The target, a SnoaL-like domain-containing protein, offers a site of mixed chemistry. An acidic, polar loop lies beside a patch of aliphatic and aromatic side chains, so an antibody Fv must cover nonpolar surface while compensating charged groups for the water they lose.

Target sequence: MSVIEAYNEAWDSGNVEALENIIHDDCVFNPHVGGITMSKSDILGFVMSGNTPTSEHNRILFENDEVGVAHSIVHFANDSDSEAVMSFMRFKDGQIISMETGATPLSDDYKLIGSDD

Starting Fv: VH: EVQLLESGGGLVQPGGSLRLSCAASGFTFSKYRMSWVRQAPGKGLEWVSSINSVKGSAYYADSVKGRFTISRDNSKNTLYLQMNSLRAEDTAVYYCARLPYRKSNFDNYMDVWGQGTTVTVSS VL: QAVLTQPASLSASPGASASLTCTLRSGINVGYYLIYWYQQKPGSPPQYLLRYFGDDNKQQGSGVPSRFSGSKDASANAGILLISGLQSEDEADYYCMIQLNKRRVFGGGTKLTVL

Backbone model:
């Protein structure tokens, strides 16, 4: 199972123990919203609150031992509109050590590659 | 400058209905989640409802669910709150509020507020 | 039981500091929640002040002076709003808020008097 696959599965199920093994202790997450940086402890605390987003249509666009690129549709736990999210990840020792994202809000004009949604 | 202006408040009997409006200006209304927050006389703030920007999905406090309907008209830059089956405990100042442009689990605050419109439910 | 509990009132002198608490209900761990703070002056709508999750995940509202800051007291299960260098214009009602899935929940508010 790839690091990206393991991360998506653990995140969608709220599996904190799995995330502790997947996320490097020095991890820095920069989500597409400005002014926010999250550490490993911030990510795990967020998951423990139960306010975590879920995802579907997960696609790994590229992955090797150093970097990963994924695309998914993200559904937020709050009242935010769903988004198409592209994630860039760096790996160290098989763990995610950094992640940043870019996103497009879903609208009637947004079309997935190979989809009629 | 960003502005929100509520209207449509007034005196109404229990069981009655009112429709509140919130006129938005100074920003691209269609890109922002919107909310209603109320404050009963001498009391604290109570979140009433919110609506997202793209799908128009609506969410409600338990105290108003089934009686109130939030909606928006992006072509008129206007947010609405249809209030039916009004009760004395619905008496409050109703604020229109904007959530931030960026959408995430962190963007749950209201960054711009209107001046409010007063609803009084009394026999 | 209330989700968020704030003391009804607090007094402090100009130039001093005020520490406003927002205690979460048992079973809701403050360490897992962003705490949002608002100021409301008499006759005015509320204004967003700041949010706090941790020292590496916090945000000051636009135009809010740095003398307003957030923190948490894990042993008390509470969010804290610290206002240092108190000025007469800081006299206001202060509300905390959290997001619980689709809902926003406010505390009852604290009236701060500056004398």
């Amino acid at each position: 199972m790839s690091v990206i696959e393991a991360y998506n599965e653990a995140w969608d199920s709220g599996n904190v123990e799995a995330l502790e093994n997947i996320i490097h202790d020095d991890c820095v997450f920069n989500p597409h919203v400005g002014g926010i940086t999250m550490s490993k402890s911030d990510i795990l605390g967020f998951v423990m609150s139960g306010n975590t987003p879920t995802s579907e249509h997960n696609r790994i666009l590229f992955e090797n031992d150093e970097v990963g690129v994924a695309h998914s549709i993200v559904h937020f736990a709050n009242d935010s509109d769903s988004e198409a999210v592209m994630s860039f990840m760096r790996f160290k020792d098989g763990q995610i050590i950094s992640m940043e994202t870019g996103a497009t809000p879903l609208s009637d004009d947004y079309k997935l590659i190979g989809s009629d949604d | 400058e960003v502005q929100l202006l509520e209207s449509g408040g007034g005196l109404v009997q229990p069981g009655g209905s009112l429709r509140l409006s919130c006129a938005a200006s100074g920003f691209t209304f269609s890109k922002y989640r919107m909310s209603w927050v109320r404050q009963a006389p001498g009391k604290g703030l109570e979140w009433v409802s919110s609506i997202n920007s793209v799908k128009g999905s609506a969410y409600y406090a338990d105290s108003v669910k089934g009686r109130f309907t939030i909606s928006r008209d992006n072509s008129k830059n206007t947010l609405y709150l249809q209030m039916n089956s009004l009760r004395a405990e619905d008496t409050a100042v109703y604020y229109c509020a904007r959530l931030p442009y960026r959408k995430s689990n962190f963007d749950n605050y209201m960054d711009v507020w209107g001046q409010g419109t007063t609803v009084t439910v009394s026999s | 039981q209330a989700v968020l509990t704030q003391p009804a009132s607090l007094s402090a002198s100009p130039g001093a500091s005020a520490s406003l608490t927002c205690t979460l209900r048992s079973g809701i761990n403050v360490g897992y929640y962003l705490i949002y703070w608002y100021q409301q002056k008499p006759g005015s709508p509320p204004q967003y002040l700041l949010r706090y999750f941790g020292d590496d995940n916090k945000q000051q509202g636009s135009g809010v002076p740095s003398r307003f800051s957030g923190s948490k007291d894990a042993s008390a299960n509470a969010g804290i709003l610290l206002i240092s260098g108190l000025q007469s214009e800081d006299e206001a009602d202060y509300y905390c808020m959290i997001q619980l899935n689709k809902r926003r929940v406010f505390g009852g508010g604290t009236k701060l008097t500056v004398l």

All structures and outcomes were computed, and none was measured experimentally. Binder residues carry the prefix H: (heavy chain) or L: (light chain), and target residues have none. Numbering is sequential along each chain.

## Step 1: Three basic residues

H:Arg33 to Tyr, H:Lys103 to Gly and L:Arg104 to Tyr replaced two arginines salt-bridged to Asp79 and a lysine paired with Asp81. The modelled interface deteriorated sharply, and the starting design remained the current lead. No reliable binding geometry emerged, plausibly because the acidic loop had lost three countercharges.

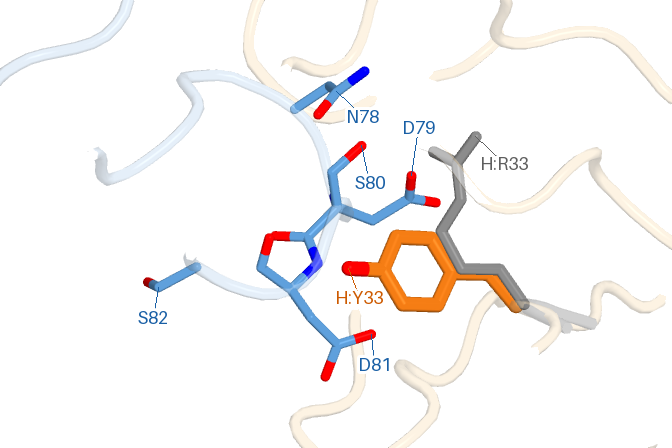
H:Arg33 to Tyr near Asp79 and Ser80, with the old side chain gray, the new one orange and target residues blue. Here and below, any dashes link polar atoms that lie close in one sampled model; the description keeps to bonds found in a majority of the models.

## Step 2: Flanking the acidic loop

H:Val54 to Tyr changed a residue that touched Asp81 and Ser107, while H:Asn108 to Thr changed a hydrogen-bond partner of Asn78. The pair greatly underperformed in silico and could not be placed with confidence. Either the bulky ring or threonine's shorter reach may have been responsible.

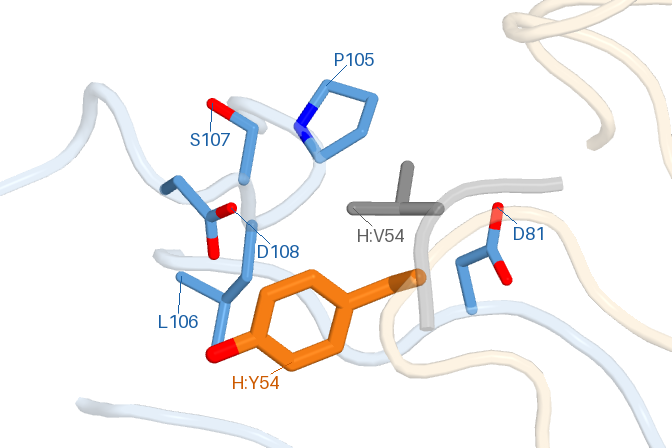
H:Val54 to Tyr near Asp81 and Ser107.

## Step 3: The CDR-H3 phenylalanine

H:Phe106 to Leu replaced a ring resting against Ile36, Met38 and Phe46. The predicted effect was about neutral, and the substitution was not kept. Leucine lost Met38 but still reached the other two, suggesting that a smaller hydrophobic group could serve here.

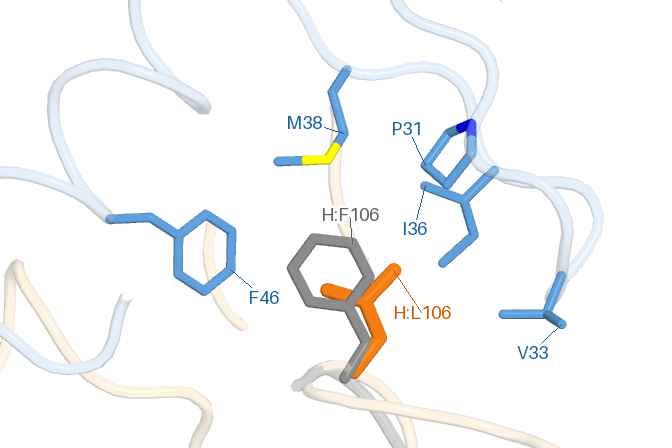
H:Phe106 to Leu among Ile36, Met38 and Phe46.

## Step 4: Two heavy-chain charges

H:Arg33 to Tyr and H:Lys103 to Asn removed the heavy chain's salt bridges to Asp79 and Asp81. By the model, this variant was far less likely to bind. Its placement was uncertain, which suggested that L:Arg104 alone could not offset these changes at the acidic loop.

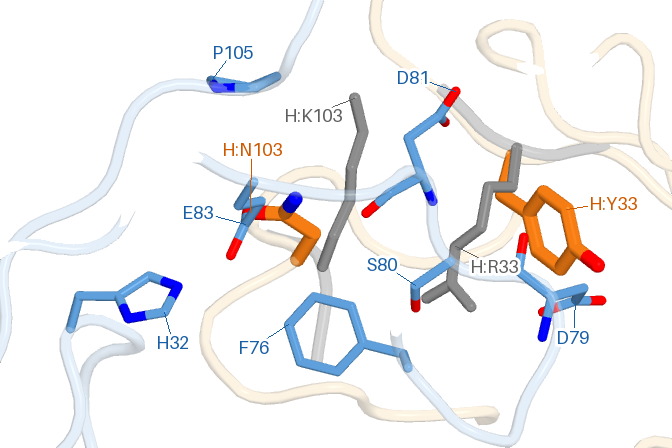
H:Arg33 to Tyr and H:Lys103 to Asn near Asp79 and Asp81.

## Step 5: Framework and CDR-L3

L:Arg51 to Pro altered a framework contact with Ile36. Alongside it, L:Asn101 to Leu changed a residue whose backbone bonded to Asn51, and L:Arg104 to Met removed a salt bridge to Asp79. The set was predicted to destabilize the complex severely. No dependable pose was obtained, with charge loss and proline-induced strain both possible causes.

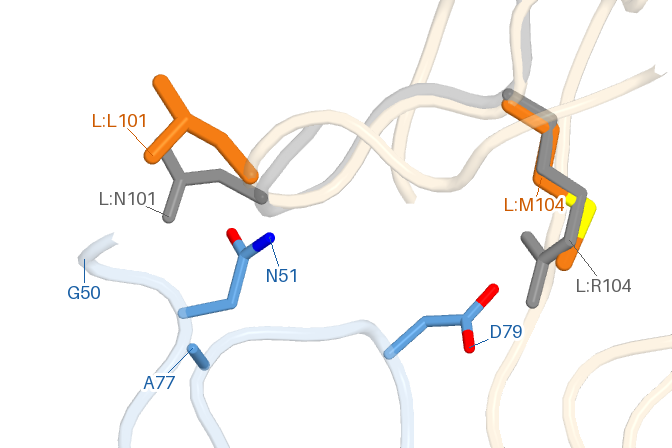
L:Asn101 to Leu and L:Arg104 to Met near Asn51 and Asp79.

## Step 6: Proline and glycine

H:Asn52 to Pro changed a contact with Asp81, and L:Tyr32 to Gly removed a ring lying on Gly45, Met48 and Ser49 of a target helix. Predicted binding was essentially unchanged, and neither substitution was retained. Glycine only grazed the helix, but proline met Asp79 and Asp81, and H:Lys55 reached Ser82 and Leu106. Gains and losses may have cancelled.

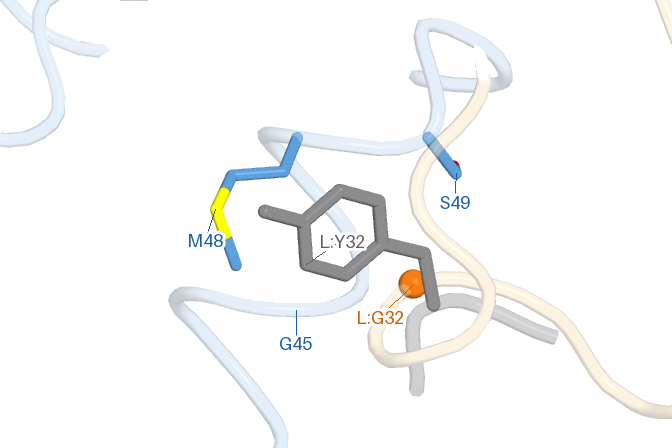
L:Tyr32 to Gly opposite Gly45, Met48 and Ser49.

## Step 7: A ring in CDR-H2

H:Asn52 to Tyr was tested alone at the same Asp81 contact. Its predicted effect was strongly negative, leaving no trustworthy pose. Since compact proline had been accommodated in step 6, the position probably lacked room for an aromatic ring.

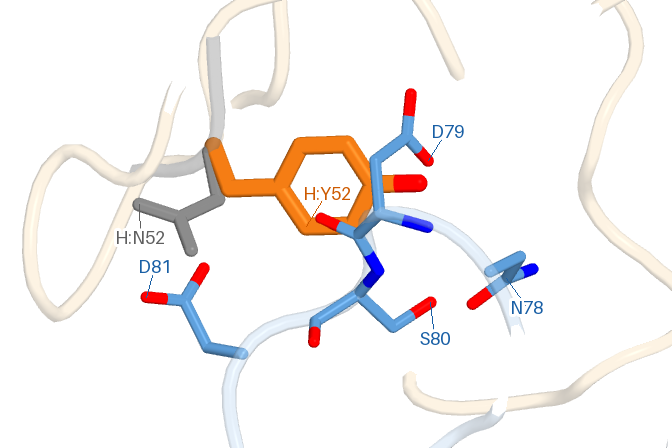
H:Asn52 to Tyr beside Asp79 and Asp81.

## Step 8: An acid in CDR-H3

H:Asn105 to Glu replaced a side chain that touched Phe46 and hydrogen-bonded to the Asn51 backbone. The modelled interface improved, making this variant the current lead. Glutamate gave up the hydrogen bond but lay against Phe46, Pro53 and Phe76, so its extra length probably mattered more than its charge.

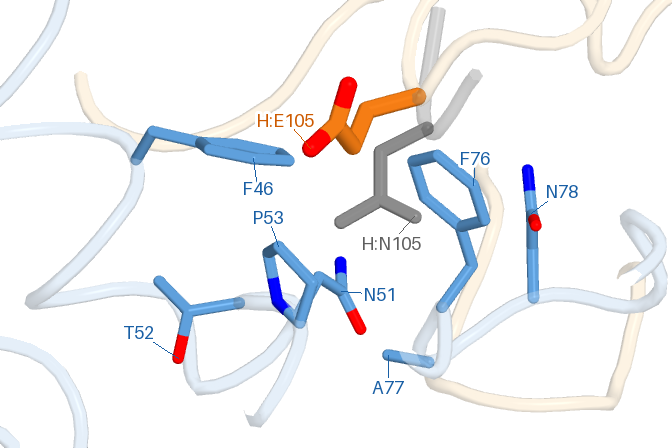
H:Asn105 to Glu among Phe46, Pro53 and Phe76.

## Step 9: Both third CDRs

H:Lys103 to Gly removed the salt bridge to Asp81. L:Gln99 to Tyr changed a residue that contacted Asn78 and bonded through its backbone to Asn51. Together they outperformed the current lead by a wide margin in silico and were carried forward.

Tyrosine preserved both contacts, the glycine backbone bonded to Ser80, and H:Arg102 shifted from Val33 to Ala103 and Pro105. Glycine may have let CDR-H3 resettle, although its contribution could not be separated from tyrosine's. With the lysine dispensable here, H:Arg33 to Tyr became the likelier shared liability in steps 1 and 4.

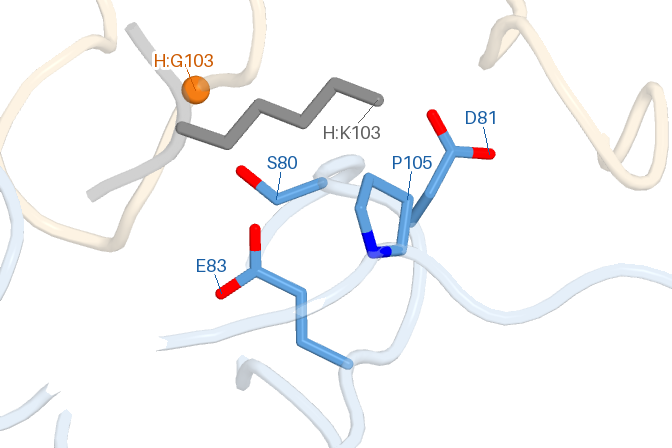
H:Lys103 to Gly near Ser80 and Asp81.

## Step 10: Larger heavy-chain residues

H:Asn52 to Tyr and H:Ser53 to Arg enlarged two partners of Asp81, while H:Phe106 to Tyr added a hydroxyl beside Pro31, Ile36 and Met38. Binding became much less likely, by the model, and no clear pose formed. Tyrosine at H:52 had been damaging alone and could explain this, leaving the other two substitutions unresolved.

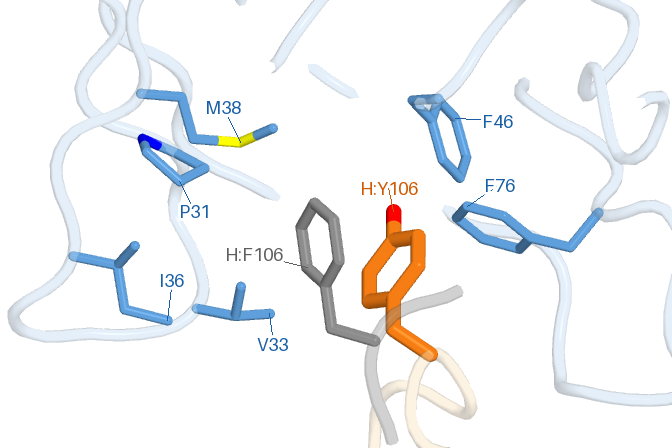
H:Phe106 to Tyr near Pro31, Ile36 and Met38.

## Step 11: Two edge positions and CDR-L3

H:Lys55 to Ser and L:Asn57 to Tyr altered residues that only brushed Asp81 and the Ile36 to Met38 stretch, respectively. L:Tyr99 to Leu replaced the ring against Asn78. This combination underperformed in silico and was dropped. The new tyrosine reached Ile36, but leucine packed against Asn51 instead of Asn78, possibly a costly exchange.

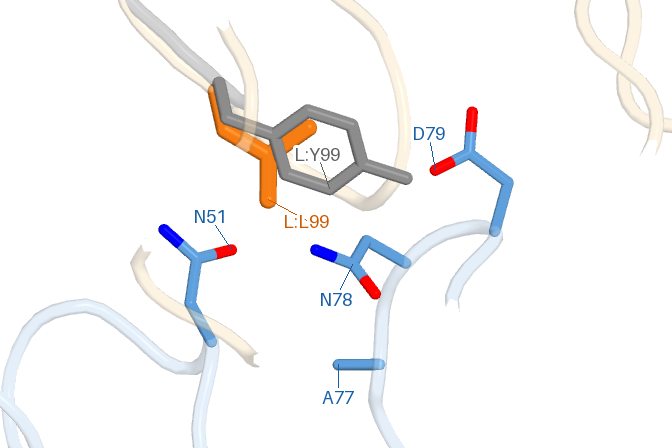
L:Tyr99 to Leu near Asn51 and Asn78.

## Step 12: CDR-L2 and a CDR-H3 aspartate

H:Asp107 to Asn, L:Gly54 to Ser and L:Asn57 to Phe changed three peripheral residues. The aspartate skimmed Val33, the glycine had no consistent partner, and the asparagine scarcely reached Ile36 to Met38. The trio was predicted to stabilize the complex and joined the current lead.

Serine hydrogen-bonded to Asp42, and phenylalanine covered Ile36, Met38 and Asp42. H:Asn107 stayed marginal, H:Arg102 moved to the His32 backbone, and H:Gly103 lost its bond to Ser80. The added CDR-L2 contacts offered a likely explanation, though removing a negative charge near an acidic target may also have helped.

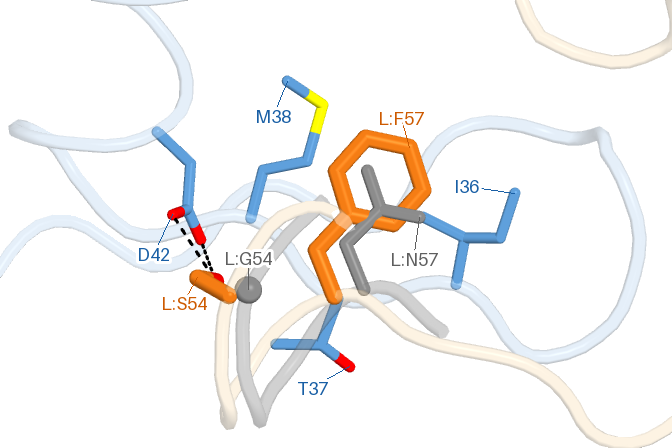
L:Asn57 to Phe and L:Gly54 to Ser near Ile36, Met38 and Asp42.

## Step 13: The CDR-H3 arginine

H:Arg102 to Asn shortened the side chain bonded to the His32 backbone. The variant performed about as well in silico and was not adopted. Asparagine made only glancing contact with Val33 and Gly34, implying that the arginine's bond contributed little.

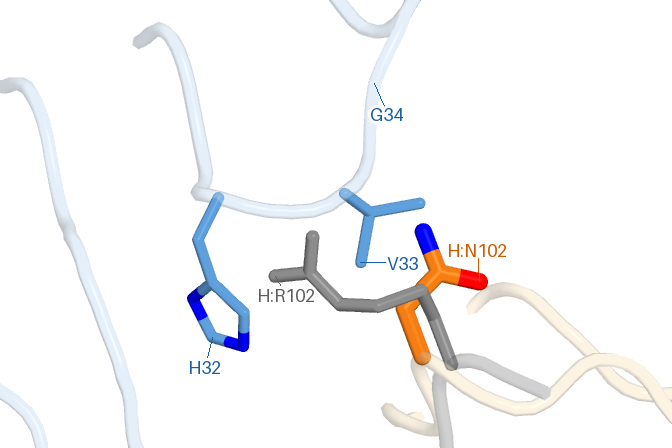
H:Arg102 to Asn beside His32, Val33 and Gly34.

## Step 14: Two threonines

H:Asn107 to Thr changed a faint contact with Val33, and L:Tyr99 to Thr replaced a partner of Asn51 and Asn78. The predicted effect was large and negative, so the current lead stood. H:Thr107 remained peripheral, whereas L:Thr99 lost both the Asn78 packing and the backbone bond to Asn51. Those losses were the more plausible cause, although neither substitution was tested alone.

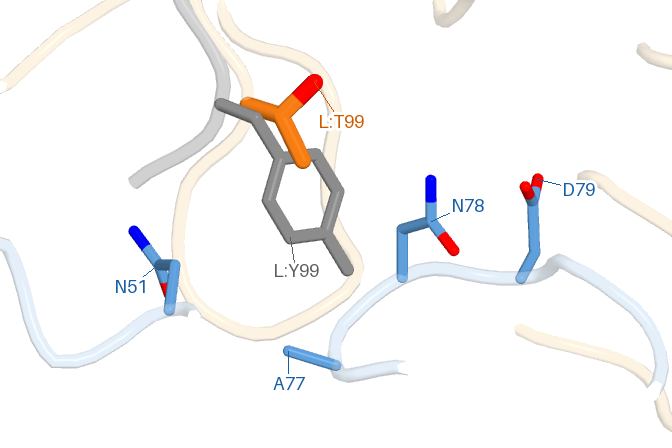
L:Tyr99 to Thr near Asn51 and Asn78.

## The resulting design

The step 12 variant ranked best overall, far outperforming the start in silico with a confidently modelled interface. It carried H:Gly103, H:Glu105, H:Asn107, L:Ser54, L:Phe57 and L:Tyr99.

Final Fv: VH: EVQLLESGGGLVQPGGSLRLSCAASGFTFSKYRMSWVRQAPGKGLEWVSSINSVKGSAYYADSVKGRFTISRDNSKNTLYLQMNSLRAEDTAVYYCARLPYRGSEFNNYMDVWGQGTTVTVSS VL: QAVLTQPASLSASPGASASLTCTLRSGINVGYYLIYWYQQKPGSPPQYLLRYFSDDFKQQGSGVPSRFSGSKDASANAGILLISGLQSEDEADYYCMIYLNKRRVFGGGTKLTVL

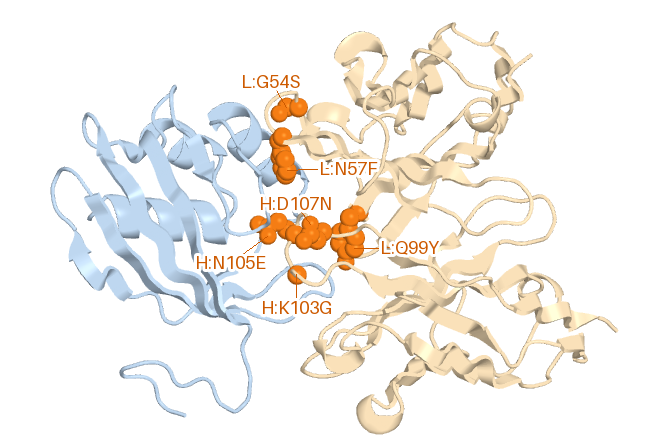
The final complex, with the target pale blue, the binder pale orange and side chains differing from the start as orange spheres.

At the acidic loop, the predictions favored keeping H:Arg33 and L:Arg104 paired with Asp79, compact residues at H:52 to H:54 around Asp81, and H:Asn108 and L:Tyr99 against Asn78. On the nonpolar patch, they favored glutamate's reach at H:105 and a hydrophobic Phe or Leu at H:106. The preferred combination also placed an aromatic ring at L:57 and a small hydrogen-bond donor at L:54 facing Asp42. The clearest substitution to avoid was tyrosine at H:52. On evidence from combined substitutions only, the predictions also disfavored removing either Asp79 arginine, enlarging H:53 or H:54, and replacing L:Tyr99 with Leu or Thr.